The target is an orphan lipoprotein from Pseudoalteromonas.

Target sequence: MVFRHLVCSLGLIALTACNSLPSDVQKKVENMTDCEKVNALITGADDGFAILKGSEINGKLMKSWQPKAHLLKNSCQINLYTSGNTAYECNKAFAGKTEALVRFEQVNEQLKTCLSADWTEKQHYGDDTSRSTFTSEHSETKVAVNFGSTLDKGKPWAVSLEIVK

Starting minibinder sequence: DEEAREVLKKILELAEDGEDSDKIRNFAFQYLYFYSYGDEEDKFKYKFEFLIEVVEYFMEEYKTRNPELYKLFQELLDLLNQ

Here is the predicted structure of the unmutated complex.
């Protein structure tokens, strides 16, 4: 059955409406400055990001929420693991290696700029991978940003971010 | 690691047209990310238990339906436990 014209009209309207709902939530969350977002997430990890949880995301394997702060747009979730740990996680895949590397460096620089001097960065490099982890003796929270390859032919490069206690 | 990549590629090939192909592709990405960047102190241990649960879920699903996939997921489990 072909709903070509109806799907295009309803699809465009439905896609716009679906995008509007996430876009409206995203715009509200983006009122914080970049460093306000970073610091809110660092502090939020202590109580499972309680004030940063937005709408619940339906998931079968774990409970998740759309976050109120996004360090990597349209790719972040707050996830409650069966271990009891709650993590803020972002994951975005790219078709191009250069674009992924630029995004990795942007997130890495944002973290370096926004975290105070008592945070220590540890870098790890491989052939087609990069990882920075940030730790502080005054916080149990750990932060990692990663660049690496995927097994997805269409989007073989990814950037990920994790904030967890 | 190259071993994990090769096992994941075989799993993805066998599951390509299956009903669970999207779930397995997302799992493969999370497994590869964890395994490639984890040493014991940097593995962010909270994901370790989740990955084990997902592997065990797929092993049970394929135990009788697809013994070849079952064996491949068992190889991933062995790699996680190293």
């Amino acid at each position: 059955m072909v709903f070509r014209h109806l799907v295009c009209s309803l699809g465009l309207i439905a896609l716009t409406a679906c995008n509007s709902l996430p876009s409206d939530v995203q715009k509200k969350v983006e009122n914080m400055t970049d460093c306000e977002k970073v610091n809110a997430l660092i502090t939020g990890a202590d109580d499972g990001f309680a004030i940063l949880k937005g709408s619940e995301i339906n998931g079968k394997l774990m409970k998740s929420w759309q976050p109120k702060a996004h360090l990597l747009k349209n790719s972040c979730q707050i996830n409650l693991y069966t271990s009891g740990n709650t993590a803020y996680e972002c994951n975005k895949a790219f078709a191009g290696k250069t674009e992924a590397l630029v995004r990795f460096e942007q997130v890495n620089e944002q973290l370096k700029t926004c975290l105070s001097a008592d945070w220590t960065e540890k870098q790890h490099y491989g052939d087609d991978t990069s990882r920075s982890t940030f730790t502080s003796e005054h916080s149990e929270t750990k932060v990692a940003v990663n660049f690496g390859s995927t097994l997805d032919k269409g989007k073989p490069w990814a950037v990920s971010l994790e904030i967890v206690k | 690691d190259e071993e994990a990549r090769e096992v994941l590629k075989k799993i993805l090939e066998l599951a390509e047209d299956g009903e669970d192909s999207d779930k397995i592709r997302n799992f493969a990405f999370q497994y590869l990310y964890f395994y490639s960047y984890g040493d014991e102190e940097d593995k962010f241990k909270y994901k370790f238990e989740f990955l084990i649960e997902v592997v065990e879920y797929f092993m049970e699903e394929y135990k009788t339906r697809n013994p070849e996939l079952y064996k491949l997921f068992q190889e991933l489990l062995d790699l996680l436990n190293q």

All structures and substitution effects described here come from calculation, and none has been measured experimentally.

## Step 1: positions 5, 9 and 50

Histidine in place of both Arg5 and Lys9, with leucine in place of Phe50, is predicted to be harmful relative to the starting binder, the initial template. In that template, Arg5 hydrogen-bonds to target Ser149, Lys9 lies against target Leu151, and Phe50 meets target Leu61, Met62 and Tyr81. The variant cannot be placed reliably, so its contacts are unknown.

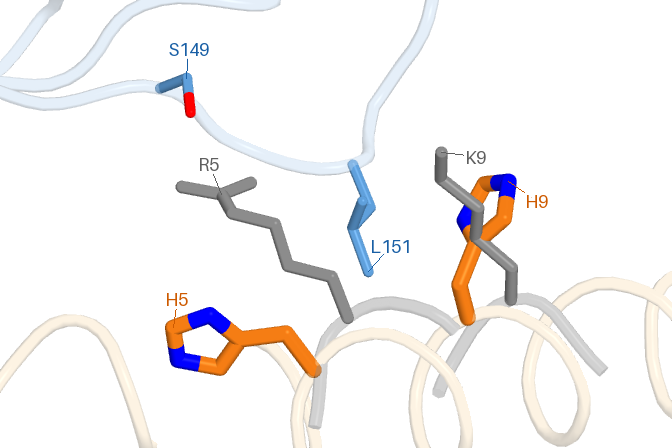
Histidine in place of Arg5 and Lys9, overlaid on the template pose near target Ser149 and Leu151, with old side chains gray, new ones orange and target residues blue. Throughout, dashed lines are the polar contacts of just the one model drawn; the text goes by what most predictions agree on, which may be fewer bonds.

## Step 2: positions 47 and 49

The calculation disfavors leucine in place of Lys47 with asparagine in place of Glu49. Lys47 forms salt bridges with target Glu89 and Glu162, whereas Glu49 only grazes target Ser83. No dependable complex emerges, perhaps because leucine cannot complement the acidic patch.

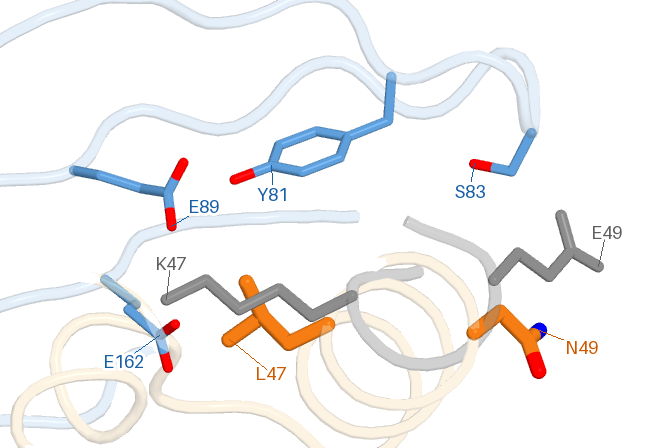
Leucine in place of Lys47 and asparagine in place of Glu49, overlaid near target Ser83, Glu89 and Glu162.

## Step 3: positions 47, 50 and 53

Valine in place of Lys47, leucine in place of Phe50 and serine in place of Glu53 are together disfavored. The binding mode is uncertain, but the smaller side chains may forfeit the salt bridges of Lys47, some packing by Phe50, and the hydrogen bond from Glu53 to target Thr82.

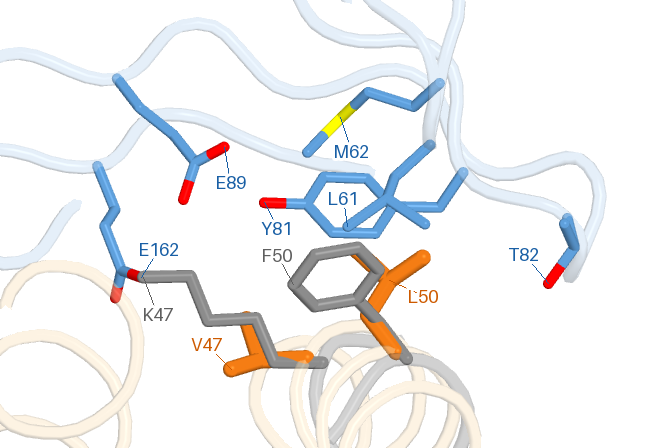
Valine in place of Lys47 and leucine in place of Phe50, overlaid near target Met62, Tyr81 and Glu89.

## Step 4: positions 5 and 46

Leucine in place of Arg5, with valine in place of Tyr46, is predicted to be harmful. Tyr46 covers target Tyr81, Asn85, Ala87 and Val164 and hydrogen-bonds to target Glu162. Valine lacks both its reach and its hydroxyl, which may help explain why the variant finds no convincing position.

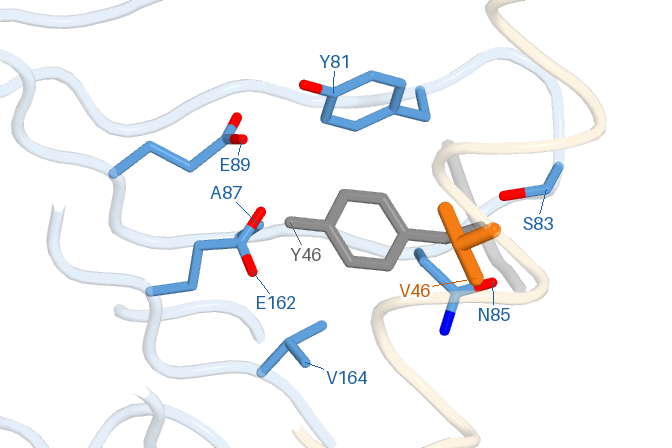
Valine in place of Tyr46, overlaid near target Tyr81, Glu162 and Val164.

## Step 5: positions 41 and 47

With serine in place of Glu41 and histidine in place of Lys47, the binder is disfavored by the calculation. Glu41 merely brushes target Lys142, so the likelier cost is that histidine, shorter and usually neutral, replaces a salt-bridging lysine. The modelled complex is too uncertain to confirm this.

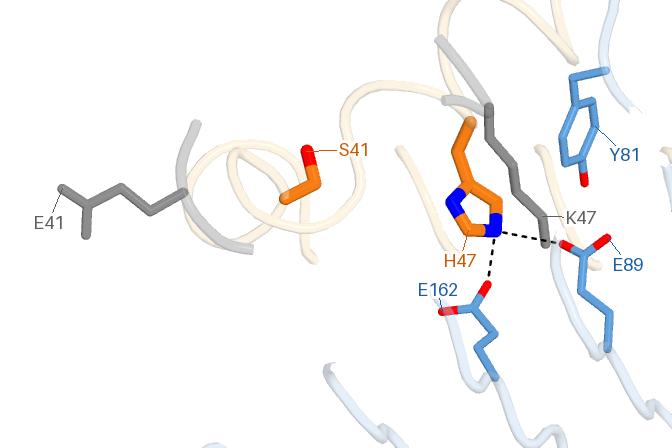
Serine in place of Glu41 and histidine in place of Lys47, with target Tyr81, Glu89 and Glu162.

## Step 6: positions 37 and 46

Phenylalanine in place of Tyr37 and arginine in place of Tyr46 are jointly predicted to be harmful. Tyr37 hydrogen-bonds to the backbone of target Phe147, which a phenylalanine side chain cannot do, and arginine removes the well-packed ring at position 46. Without a trustworthy placement, either could be responsible.

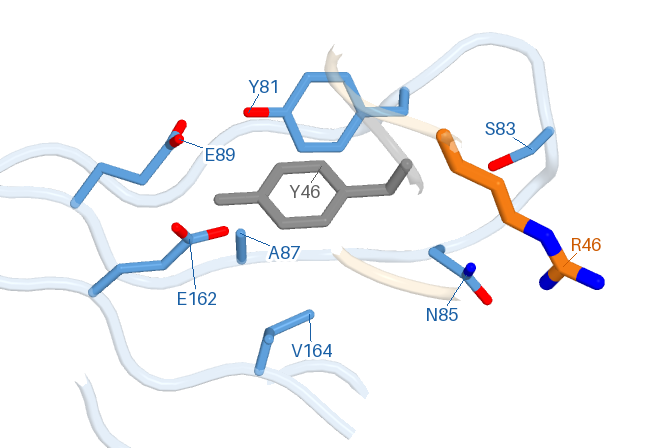
Arginine in place of Tyr46, with target Tyr81, Glu162 and Val164.

## Step 7: positions 46 and 49

The calculation disfavors lysine in place of Tyr46 combined with tyrosine in place of Glu49. The variant's orientation is unresolved, but a ring at position 49, near target Ser83, apparently cannot make up for losing the one against target Tyr81 and Val164.

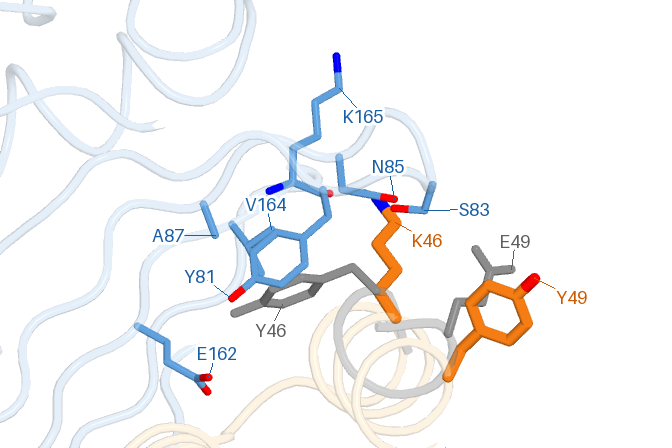
Lysine in place of Tyr46 and tyrosine in place of Glu49, overlaid near target Tyr81, Ser83 and Val164.

## Step 8: positions 12, 29 and 42

Glutamate in place of Leu12, valine in place of Phe29 and asparagine in place of Asp42 are predicted to be harmful as a set. Leu12 rests on target Leu151, and Phe29 on target Asn91, Thr150 and Ala158, while Asp42 scarcely reaches the target. Reduced nonpolar packing is a plausible cause, although the new contacts cannot be established.

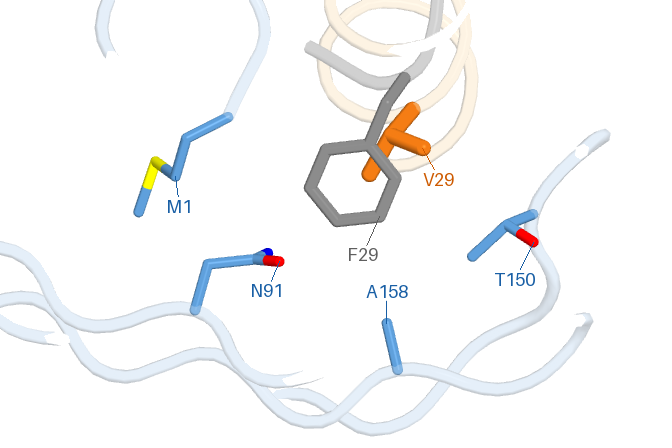
Valine in place of Phe29, with target Asn91, Thr150 and Ala158.

## Step 9: positions 39 and 43

Glutamate in place of Asp39, with tryptophan in place of Lys43, is predicted to be helpful. Neither original residue makes a persistent target contact, nor does Glu39. Trp43, however, settles against target Thr133, Lys142 and Val164, while binder Phe44 leaves target Lys142. The broad indole suits these aliphatic surfaces and may account for the gain, though it is not tested alone. This variant becomes the template.

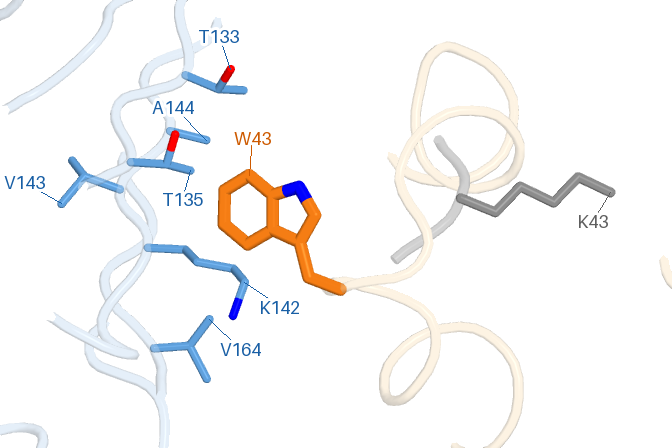
Tryptophan in place of Lys43, with the old binder overlaid, near target Thr133, Lys142 and Val164.

## Step 10: positions 5 and 41

Glutamine in place of Arg5 and tryptophan in place of Glu41 are predicted to be harmless but bring no clear gain, so the template is retained. The hydrogen bond to target Ser149 disappears, as does the salt bridge that Glu41 makes with target Arg131 in this template. New packing of binder Glu40 and Trp43 against target Thr133 and Thr135, respectively, may compensate.

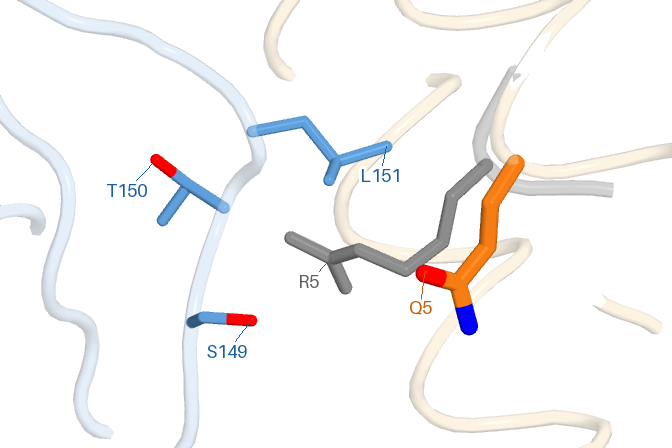
Glutamine in place of Arg5, with target Ser149, Thr150 and Leu151.

## Step 11: positions 33 and 36

Glutamine in place of Tyr33, together with tyrosine in place of Ser36, is strongly favored, and both enter the template. Tyr33 lies on target Asn146, Ala158 and Ser160, whereas Gln33 only skims the surface. Tyr36 reaches target Thr129, where serine has no lasting contact. The binder also shifts, bringing its Arg5, Leu12 and Arg25 against target Leu151, Asp152 and Ala93, respectively. Moving the bulky ring one helical turn may let the binder seat better.

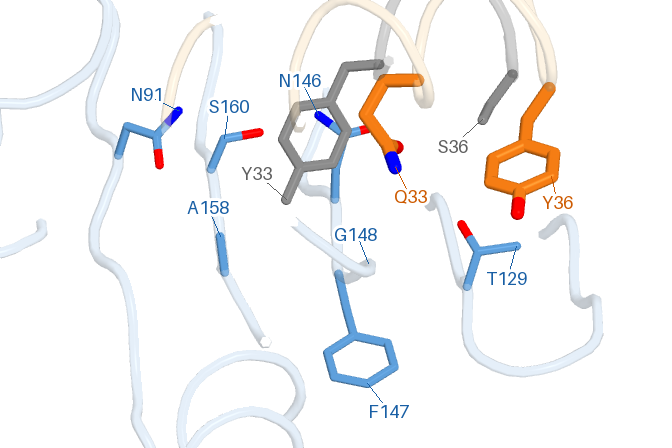
Glutamine in place of Tyr33 and tyrosine in place of Ser36, with target Thr129, Asn146 and Ala158.

## Step 12: positions 25 and 37

Isoleucine in place of Arg25, with phenylalanine in place of Tyr37, is disfavored by the calculation. Arg25 stretches along target Ala93, Thr150, Asp152 and Lys155, but Ile25 hardly meets the target. Phe37 stays against target His124 and Arg131 without the hydrogen bond to target Thr129. The binder moves and its first helix loses packing. These losses may outweigh any relief of repulsion from target Lys155.

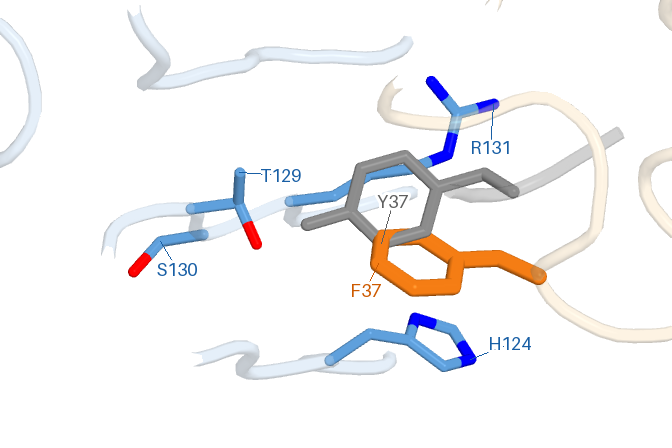
Phenylalanine in place of Tyr37, with target His124, Thr129 and Arg131.

## Step 13: positions 25, 37 and 46

Combining isoleucine in place of Arg25, phenylalanine in place of Tyr37 and arginine in place of Tyr46 is predicted to be harmful. Ile25 keeps only target Thr150 and Asp152, Phe37 again lacks the hydrogen bond, and Arg46 loses target Asn85. A new salt bridge from binder Asp22 to target Lys155 appears insufficient to compensate.

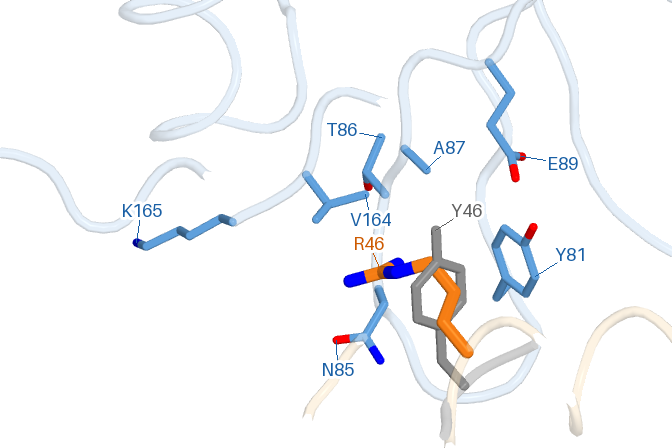
Arginine in place of Tyr46, with target Tyr81, Asn85 and Val164.

## Step 14: positions 9 and 46

Glutamate in place of Lys9 and arginine in place of Tyr46 are together strongly disfavored. Glu9 preserves the contact with target Leu151, but Arg46 leaves target Tyr81 and Asn85 and hydrogen-bonds to the backbone of target Lys165. The binder is displaced, and its Leu12 and Arg25 lose packing, which suggests a disturbance across the interface.

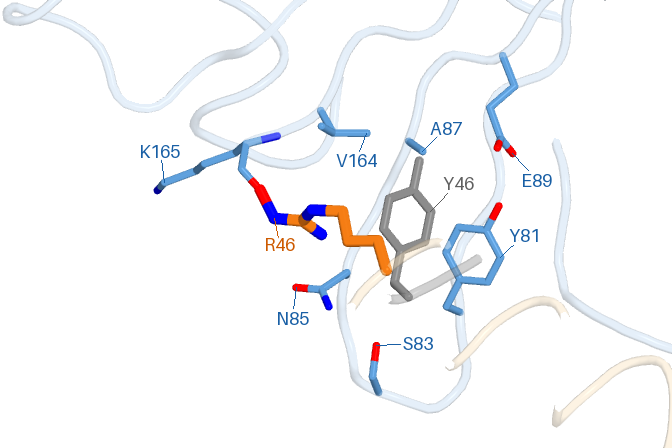
Arginine in place of Tyr46, with target Tyr81, Val164 and Lys165.

## Step 15: positions 45 and 46

Aspartate in place of Lys45, with arginine in place of Tyr46, is predicted to be very harmful. Neither residue at position 45 consistently engages the target. Arg46 exchanges all of the tyrosine's packing for the backbone hydrogen bond to target Lys165, and the shifted binder brings its Lys47 near the like-charged target Arg131. Loss of the ring is a recurring suspect, though never isolated.

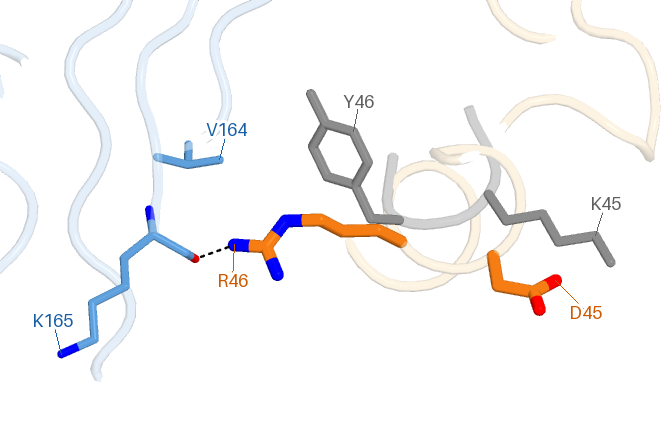
Aspartate in place of Lys45 and arginine in place of Tyr46, with the old binder overlaid, near target Val164 and Lys165.

## Step 16: positions 5, 29 and 32

With glutamine in place of both Arg5 and Phe29, and isoleucine in place of Leu32, the binder is strongly disfavored. Phe29 covers target Gly148, Thr150, Ala158 and Ser160; Gln29 retains only Thr150 of these, while hydrogen-bonding to target Asn91. Ile32 loses target Ser149, and Gln5 loosens from target Leu151. A flat ring probably fits over these small target residues better than a flexible amide.

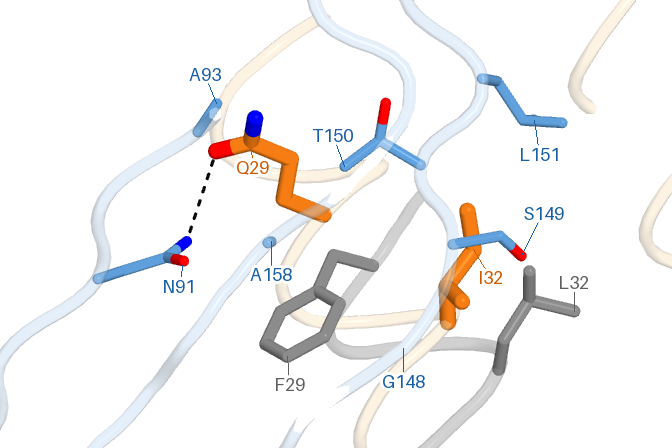
Glutamine in place of Phe29 and isoleucine in place of Leu32, with target Asn91, Thr150 and Leu151.

## Step 17: positions 33, 37 and 50

Leucine in place of Gln33, alanine in place of Tyr37 and glutamine in place of Phe50 are jointly predicted to be helpful and pass into the template. Leu33 sits against target Asn146, which glutamine only grazes, and Ala37 keeps just target Arg131. Gln50 gives up target Met62 but stays on target Tyr81 and hydrogen-bonds to target Glu89 and Glu162. An amide donor suits these carboxylates, and may offset the lost salt bridge between binder Lys47 and target Glu89. Binder Phe29 also packs more widely.

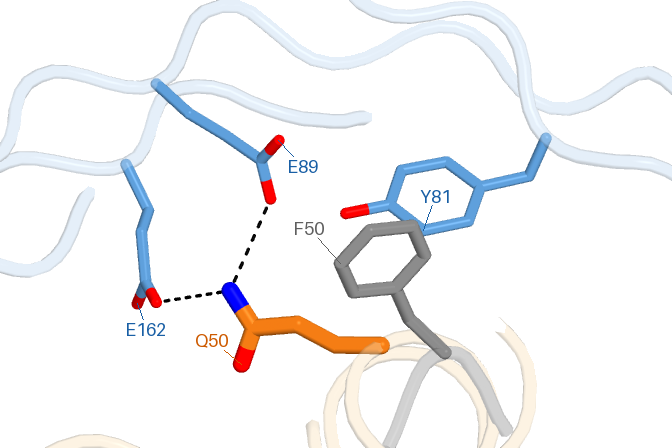
Glutamine in place of Phe50, with the old binder overlaid, near target Tyr81, Glu89 and Glu162.

## Step 18: positions 26 and 33

Lysine in place of Asn26, with glutamine in place of Leu33, is predicted to be very harmful. The new residues still meet target Asn91 and Asn146, respectively, so local contacts do not explain the result. Elsewhere, binder Leu12 loses target Asp152 and binder Arg25 loses target Ala93 and Thr150, which may contribute.

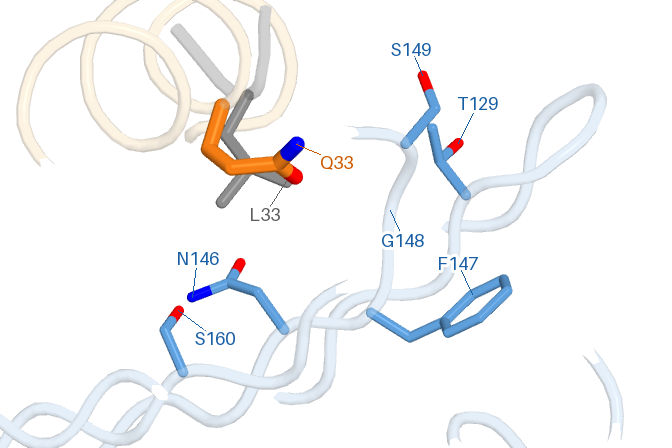
Glutamine in place of Leu33, with target Thr129, Asn146 and Ser160.

## The resulting design

The best design is the template from step 17, which the calculation strongly favors over the start and places on the target with confidence. It differs from the start by Leu33, Tyr36, Ala37, Glu39, Trp43 and Gln50.

Final sequence: DEEAREVLKKILELAEDGEDSDKIRNFAFQYLLFYYAGEEEDWFKYKFEQLIEVVEYFMEEYKTRNPELYKLFQELLDLLNQ

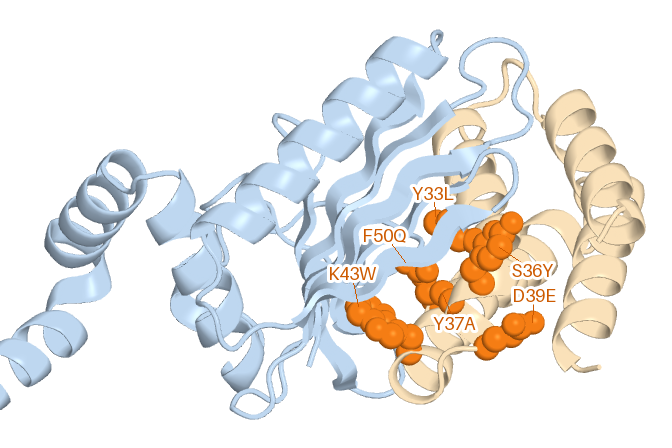
The final complex, with the target pale blue, the binder pale orange and the substituted side chains as orange spheres.

The predictions favor a binder that lays aromatic side chains across the target's strands: Phe29 over target Gly148 and Ala158, Tyr36 on target His124 and Thr129, Trp43 on target Thr133, Lys142 and Val164, and Tyr46 on target Tyr81 and Ala87. Beside these rings, smaller nonpolar residues suit binder positions 33 and 37. Target Glu89 and Glu162 are best met by hydrogen-bond donors and positive charge, supplied by binder Tyr46, Gln50 and Lys47. The target loop around Leu151 is covered by binder leucines 8, 12 and 32 and the long side chain of Arg25.

Because substitutions always come in groups, individual preferences remain inferences. With that caveat, the predictions argue against small or charged residues in place of Tyr46, nonaromatic residues in place of Phe29, and shorter, uncharged residues in place of Arg25 or Lys47.